# Fitting a helical minibinder to an alpha/beta fold hydrolase

The surface this binder covers is a largely hydrophobic stretch of beta sheet, bordered by helices and loops that carry polar and charged side chains. It belongs to an alpha/beta fold hydrolase from Cytophagales, and the sequence here may be just one domain of that protein.

Target sequence: MKEDYRKWYSRHLGRDIEMLVFGHWGYPVLVFPTTMGRYYEAKDFKLTEAARGHIEAGRVKLYCIDSTDRDSWYARHLPPGTQIYNHTLYDRMVNDELVPQLQRECGVHKIGVTGCSFGGFQALNFAFRHPDKVAHLWTMGAATLAPSPPL

The binder has 69 residues in three helices, with helix 1 supplying most of the interface.

Starting design: MTKEEMEQVLQDLFLIVLVKMERDIYGKTKELEKELERLEKRMKKGKKRLKEEYDEDDEDARIYFAALN

In silico complex, binder last:
Amino acid sequence: MKEDYRKWYSRHLGRDIEMLVFGHWGYPVLVFPTTMGRYYEAKDFKLTEAARGHIEAGRVKLYCIDSTDRDSWYARHLPPGTQIYNHTLYDRMVNDELVPQLQRECGVHKIGVTGCSFGGFQALNFAFRHPDKVAHLWTMGAATLAPSPPL
Amino acid sequence: MTKEEMEQVLQDLFLIVLVKMERDIYGKTKELEKELERLEKRMKKGKKRLKEEYDEDDEDARIYFAALN
């Protein structure tokens, strides 16, 4: 299974952001990590290995993006307004920098999004903010249609 | 449950997500429906065991339990 490590400077975040990409071709699925999780989380839980058959068949291509939850929702030392602003920067990075990679590489306008627990909330939040970019949303343990975490 | 069994539950849930997306994207096939049926049956057993054996003090178990609910 093709595995590609990516790192780029995000102008929105003002720092580097990292991602693992699994597969050569298929429908792009953006995978958000769980609470303060990293871009390699889906690999470590063997989710990408479990999906090997689907990936190698060229049906899906997985984009496992890093999180900045530490600087937003879980930055308890920062004022709430600053936490929300930092999440806004993350959202802009995903929309303006990451999604175009998925669109260009897989030849689609709308993508799939998913995530587990807090990653499911991130997927829901992105889909609500950018309905023009999301065709398929499925969550693992998050509220399926709620704008807030299912916690 | 062992860590390996909890990981399998999360892996099966992820596969169910992918199969449902693929069905929506590419259309229903006998192979996808058979895979979905097998995964959902195994998931039902794993979900039941996790609920019965859930330990609130085990941080890893919290993640898997949250994923199922």

All structures and binding effects here are computed predictions, not measurements. Each trial makes several substitutions in the best design so far, and they carry forward only if the variant improves on it.

## Helix 1 across the sheet

Trial 1. Is the variant with M21->F, D24->F and I25->T worse at binding than the starting design?

Result: No, they are predicted to be comparable. Binder F21 keeps methionine's contacts and also reaches target Y27, V113 and T114. Binder F24 settles against target H136, which the smaller T25 lets go. The sheet seems to have room for an aromatic ring, but the wider contact brings no net gain.

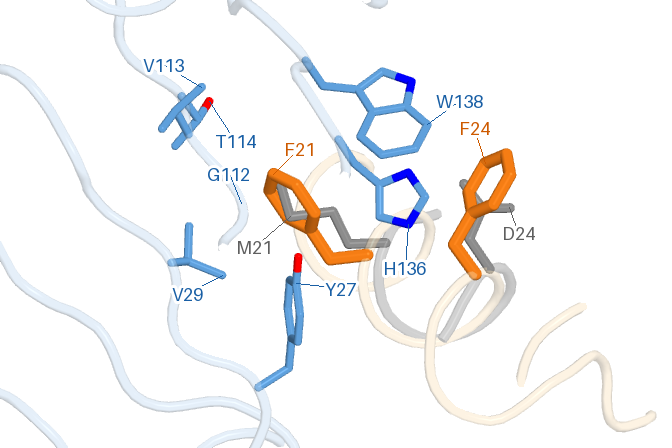
M21->F and D24->F near target Y27, V29, H136 and W138, with old side chains gray, new ones orange and target residues blue. Each close-up shows one of several predicted models, with close polar atoms joined by dashes; the discussion ignores those that don't recur across predictions.

Trial 2. How do E7->D, L10->P and F14->Y affect recognition of the target?

Result: Predicted recognition is essentially the same. The binder's shorter D7 loses the salt bridge to target K46, P10 only grazes target L47, and Y14 trades target V31 for A51. New contacts elsewhere, including binder L18 against target L62, may compensate.

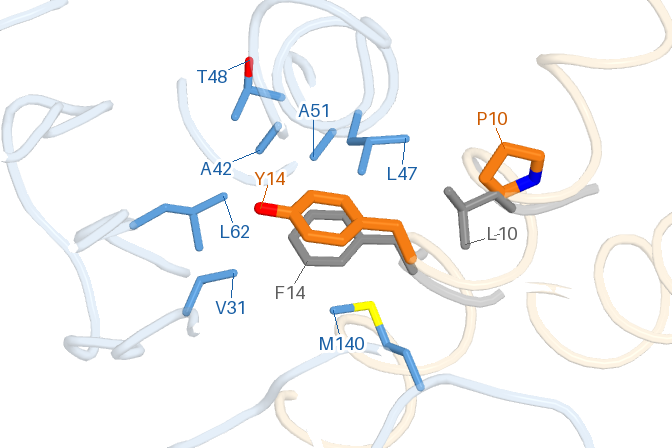
F14->Y and L10->P near target V31, L47, A51, L62 and M140.

Trial 3. Would F14->L, L15->F and E22->D make the binder better?

Result: Probably not; it looks far worse, with no reliable predicted placement. Originally, binder F14 nestles among target V31, L47, L62 and M140, L15 covers target A50 and A51, and E22 forms a salt bridge with target R59. Resizing all three may spoil the fit, even though each keeps its chemical character.

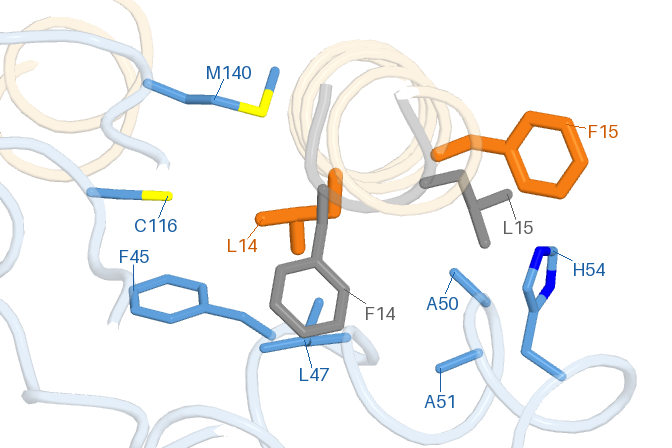
F14->L and L15->F near target L47, A50, A51 and M140.

Trial 4. Does the variant with M21->H, E22->G and A66->H bind worse than the best design so far?

Result: Yes, it is predicted to be far worse. Binder H21 stays against target H136 and W138 but leaves target V29 and G112. Glycine at binder position 22 gives up the salt bridge to target R59 and the hydrogen bond to target H54, and may also loosen the helix. Binder position 66 remains peripheral.

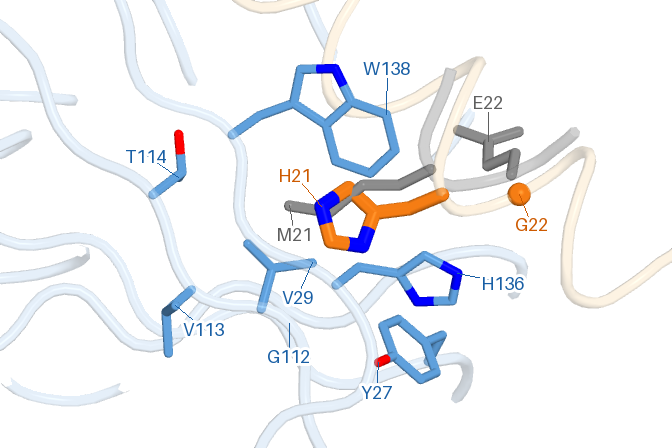
M21->H and E22->G, with target Y27, V29, H136 and W138.

Trial 5. What happens to recognition with L10->E, L18->Y, E22->G and D24->L?

Result: Predicted recognition suffers badly, and no dependable complex emerges. Binder E10 puts a charge where leucine met the greasy target F45 and L47, while G22 cannot pair with target R59. Either could hurt, as could the bulk of Y18, where leucine only brushed target A51 and L62.

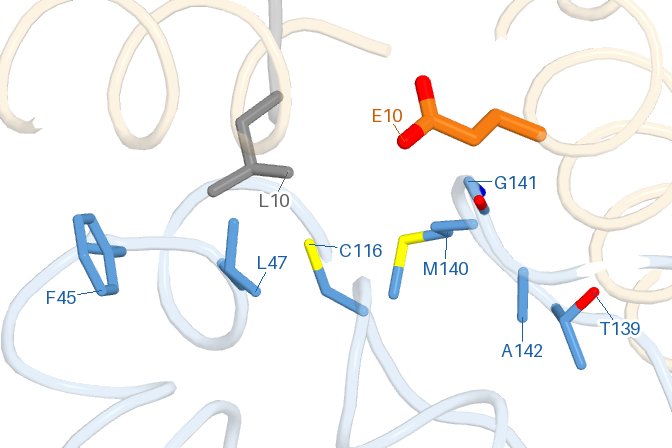
L10->E, with the variant laid onto the earlier design's pose, near target F45, L47, C116 and M140.

## The edges of the sheet and the flanking helices

Trial 6. Would L10->F, E35->A and A67->T improve the binder?

Result: Probably not; the prediction is far worse and the binder's position uncertain. Alanine cannot make binder E35's hydrogen bond to target H54. The other substitutions enlarge residues that met target F45 and L47 and the backbone of target G141. The old contacts do not single out a cause.

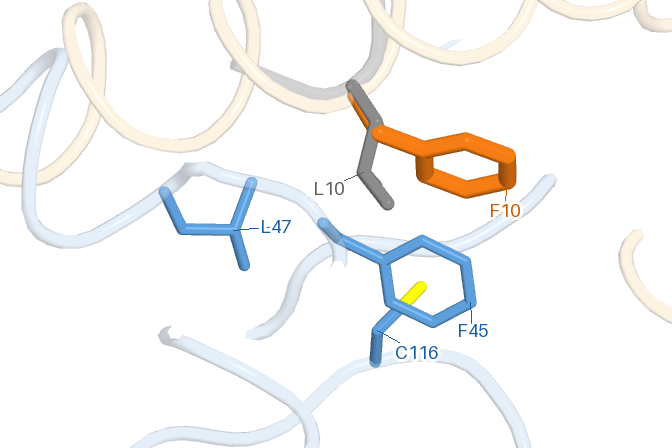
L10->F near target F45, L47 and C116.

Trial 7. Is binding worse with Y26->L, Y64->H and L68->F?

Result: No, modelled binding is comparable. Binder L26 still leans on target R59 but lacks tyrosine's hydrogen bonds to the backbone of target Y27 and R59. Binder H64 leaves target F45, and F68 finds no lasting partner. Gains elsewhere, including a hydrogen bond from binder D24 to target H136, may offset the losses.

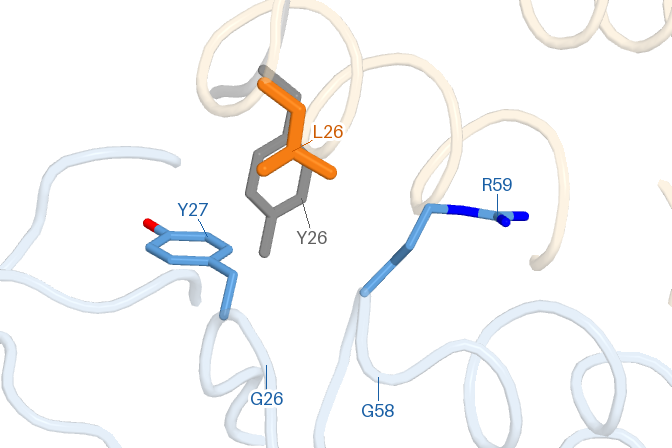
Y26->L near target G26, Y27, G58 and R59.

Trial 8. How does recognition respond to L18->K, E22->Y and I25->N?

Result: It drops sharply in the prediction, leaving no trustworthy binding geometry. Binder Y22 removes the charge opposite target R59, and polar N25 replaces an isoleucine that rested on target Y27 and H136. Binder K18 may add the cost of burying a charge near target L62.

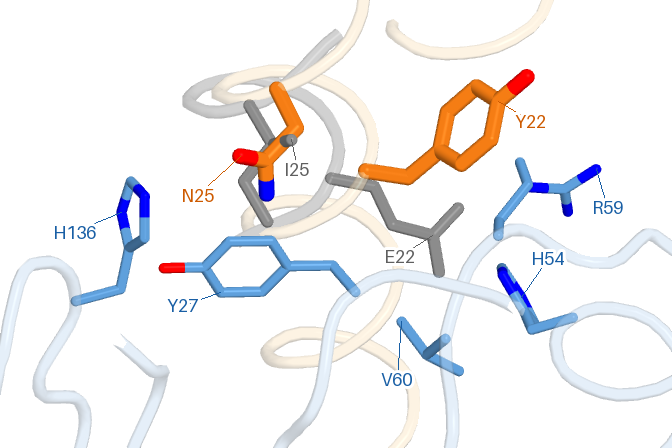
E22->Y and I25->N, overlaid on the earlier design's pose, near target Y27, H54, R59 and H136.

Trial 9. Would L10->F, L18->K, D24->E and I25->N give a better binder?

Result: Probably not; it is predicted to be far worse and cannot be placed reliably. This time binder E22 is intact, so keeping it is not enough. L18->K and I25->N recur from trial 8, suggesting that polar replacements for these hydrophobic residues are costly, though neither is tested alone.

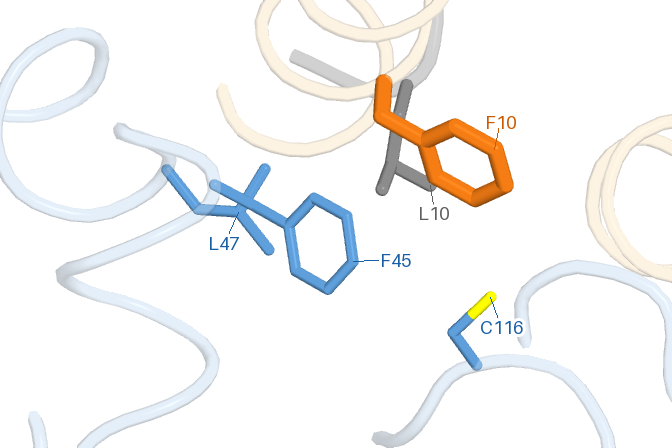
L10->F, overlaid on the earlier design's pose, near target F45, L47 and C116.

Trial 10. Is the variant with V19->H, M21->N, Y26->L and A67->Y a worse binder?

Result: Yes, far worse by prediction. Binder H19 gains a hydrogen bond to target H54, and Y67 reaches target T34, E41 and F45. However, N21 retains only target W138 from methionine's broad footprint, and L26 loses touch with the target. New contacts at the edges apparently cannot make up for losses that include hydrophobic cover on the sheet.

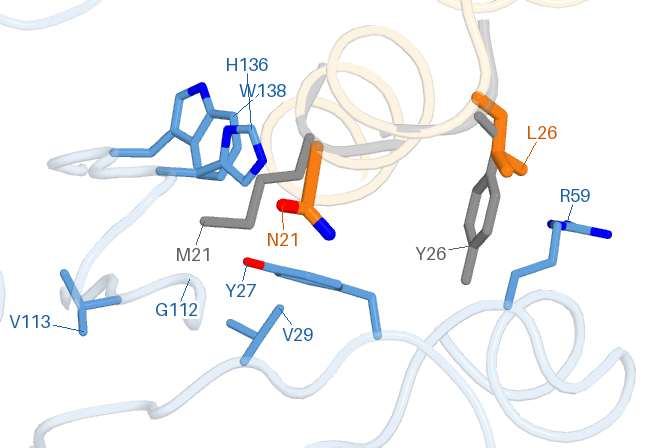
M21->N and Y26->L near target Y27, V29, R59, H136 and W138.

## Around target H136, W138 and M140

Trial 11. What do V17->M, L18->M, D24->M and A67->Q do to recognition?

Result: Computed recognition suffers greatly, with no convincing arrangement of the complex. Binder V17 sat against target W138 and M140, L18 and D24 made only glancing contact, and A67 shared a backbone hydrogen bond with target G141. Every replacement is longer, so crowding is plausible but unconfirmed.

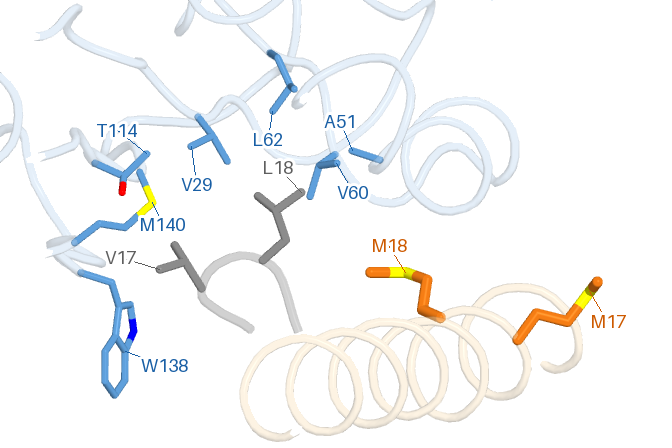
V17->M and L18->M, overlaid on the earlier design's pose, near target V29, L62, W138 and M140.

Trial 12. Would L13->V, D24->Q and Y64->R make the binder better?

Result: Probably not; predicted binding looks unchanged. Binder V13 still meets target M140. The longer Q24 hydrogen-bonds to target H136 and lies against target W138, both of which aspartate only skimmed. Binder R64 loses target F45 and binder E7 loses its salt bridge, perhaps cancelling any benefit.

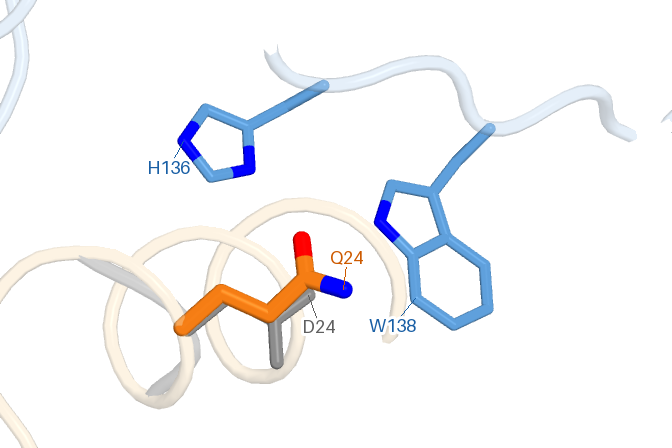
D24->Q near target H136 and W138.

Trial 13. Is binding worse with L13->A, K20->L and I25->V?

Result: No, it is predicted to be better, and all three substitutions carry forward in the new best design so far. Binder A13 keeps target M140, while V25 keeps target Y27 but leaves target H136. Binder L20 meets target W138 as lysine did, and an uncharged hydrophobic side chain may suit that ring better.

Elsewhere, binder L18 reaches target V29, M21 reaches target Y27, and D24 hydrogen-bonds to target H136. Those contacts also appear in trial 7 without a net gain, so they are not the whole explanation.

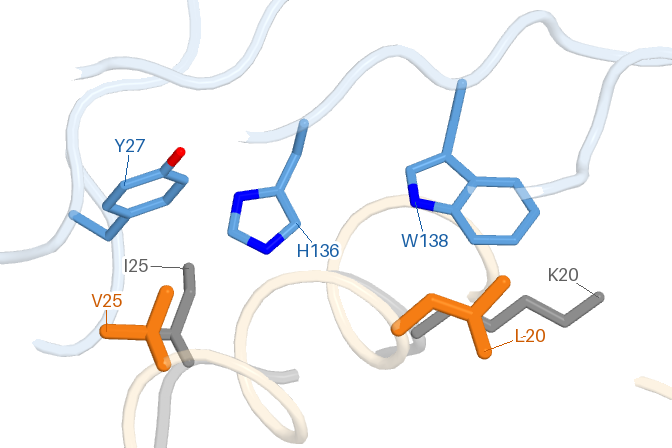
I25->V and K20->L near target Y27, H136 and W138.

## The two ends of helix 1

Trial 14. How do L10->F, L15->V, L20->Y and Y26->F affect recognition?

Result: Predicted recognition stays about the same. Binder F10 adds target M140, V15 trades target A51 for H54, and Y20 stays on target W138. Binder F26 keeps its ring against target Y27 and R59 without the hydrogen bonds. Phenylalanine at position 10 is tolerated here, which argues against blaming it alone for trials 6 and 9.

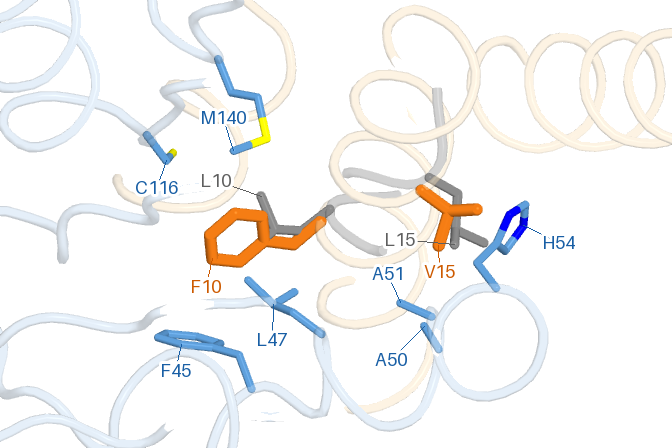
L10->F and L15->V near target F45, L47, A50, H54 and M140.

Trial 15. Would Q11->R, D24->N and Y26->Q improve the binder?

Result: Probably not; it is modelled as far worse. Binder R11 keeps glutamine's contacts, but binder E7 loses its salt bridge to target K46, possibly because of the added positive charge nearby. Binder N24 loses the hydrogen bond to target H136, and Q26 leaves target Y27. These modest changes do not fully explain so large a drop.

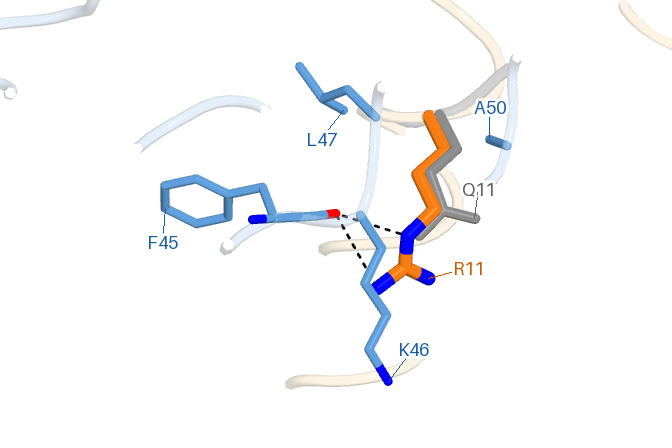
Q11->R near target F45, K46, L47 and A50.

Trial 16. Does the variant with L10->Y, Q11->I, E22->W and K47->H bind worse than the best design so far?

Result: Yes, it is expected to bind far worse. Binder Y10 keeps leucine's partners and H47 sits clear of the target, so the likelier trouble is lost polar contacts. Binder I11 drops the hydrogen bond to the backbone of target F45, and W22 touches target R59 without glutamate's salt bridge or its bond to target H54. Binder Y26 also loses its hydrogen bonds.

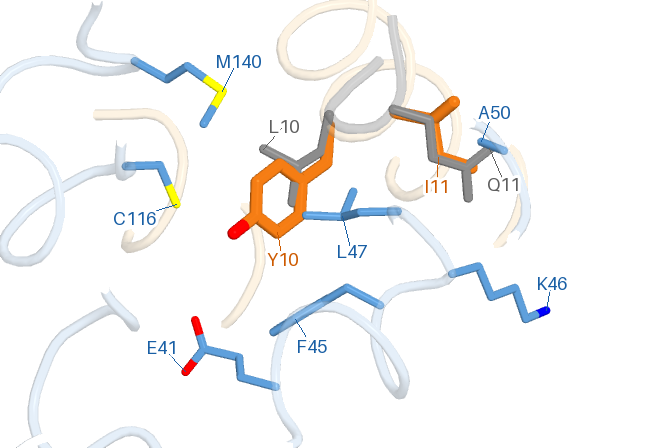
L10->Y and Q11->I near target F45, K46, L47, A50 and C116.

## Helices 2 and 3 and their neighbours

Trial 17. What is the effect of M43->F, K51->E, A66->K and A67->M on recognition?

Result: Predicted recognition improves, and this variant becomes the best design so far. Binder F43 reaches target L145, where methionine had no lasting contact. Binder M67 lies against target T34, F45 and C116, where alanine only skimmed the surface. With E51 and K66 making little or no contact, the wider hydrophobic footprint is the likeliest reason, though no substitution is isolated.

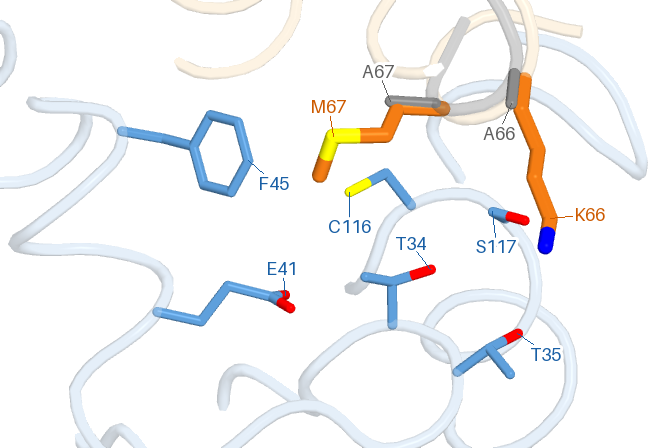
A67->M and A66->K near target T34, T35, F45, C116 and S117.

Trial 18. Would E22->A, E35->S, Y64->H and K66->R make the binder better?

Result: Probably not; predicted binding is worse. Binder H64 still meets target F45, and R66 stays peripheral. The short A22 and S35 lose the glutamates' hydrogen bonds to target H54, along with the salt bridge to target R59. Dismantling that polar cluster plausibly explains the decline.

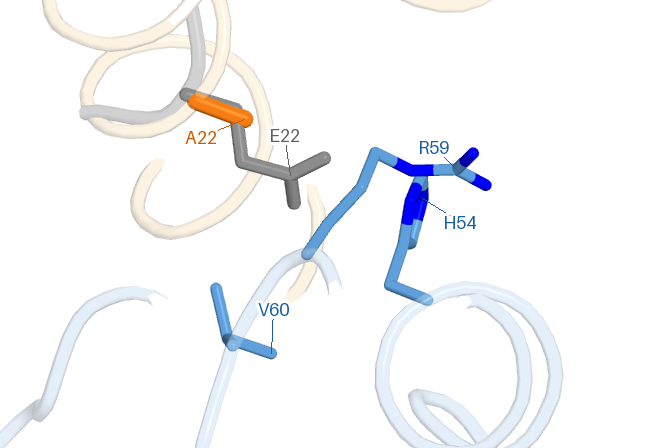
E22->A near target H54, R59 and V60.

## The whole interface

The best design overall comes from trial 17 and is predicted to bind far better than the start, with a confidently modelled interface. It carries L13->A, K20->L, I25->V, M43->F, K51->E, A66->K and A67->M.

Final design: MTKEEMEQVLQDAFLIVLVLMERDVYGKTKELEKELERLEKRFKKGKKRLEEEYDEDDEDARIYFKMLN

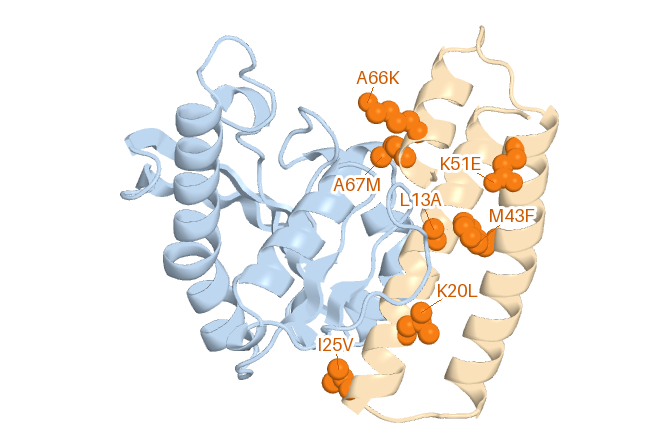
The final complex, with the target pale blue, the binder pale orange and side chains that differ from the start as orange spheres.

## What this target wants from a binder

Because substitutions always come in groups, preferences at single positions are inferences. The predictions favor a hydrophobic stripe along helix 1. Binder L10, F14 and L15 cover the target's helical side around F45, L47 and A50, while binder V17, L18, L20 and M21 cover the sheet around target V29 and W138. Binder positions 14 and 21 appear to suit large, mostly nonpolar side chains, whereas 13 and 25 can be small. Hydrophobic reach from the other helices also seems welcome, with binder F43 on target L145 and binder M67 beside target F45.

At the rim, the predictions favor binder E22 paired with target R59 and H54, binder E35 also bonded to target H54, and binder Q11 beside target K46. Every variant replacing one of these fares worse. The E7 salt bridge and Y26 hydrogen bonds of the binder look more negotiable.

The changes to avoid, by these predictions, are removing binder E22, making position 21 polar, and putting charge or extra length at position 18. Extra contacts alone are no guarantee: the favored designs keep both the hydrophobic stripe and the glutamates at its edge.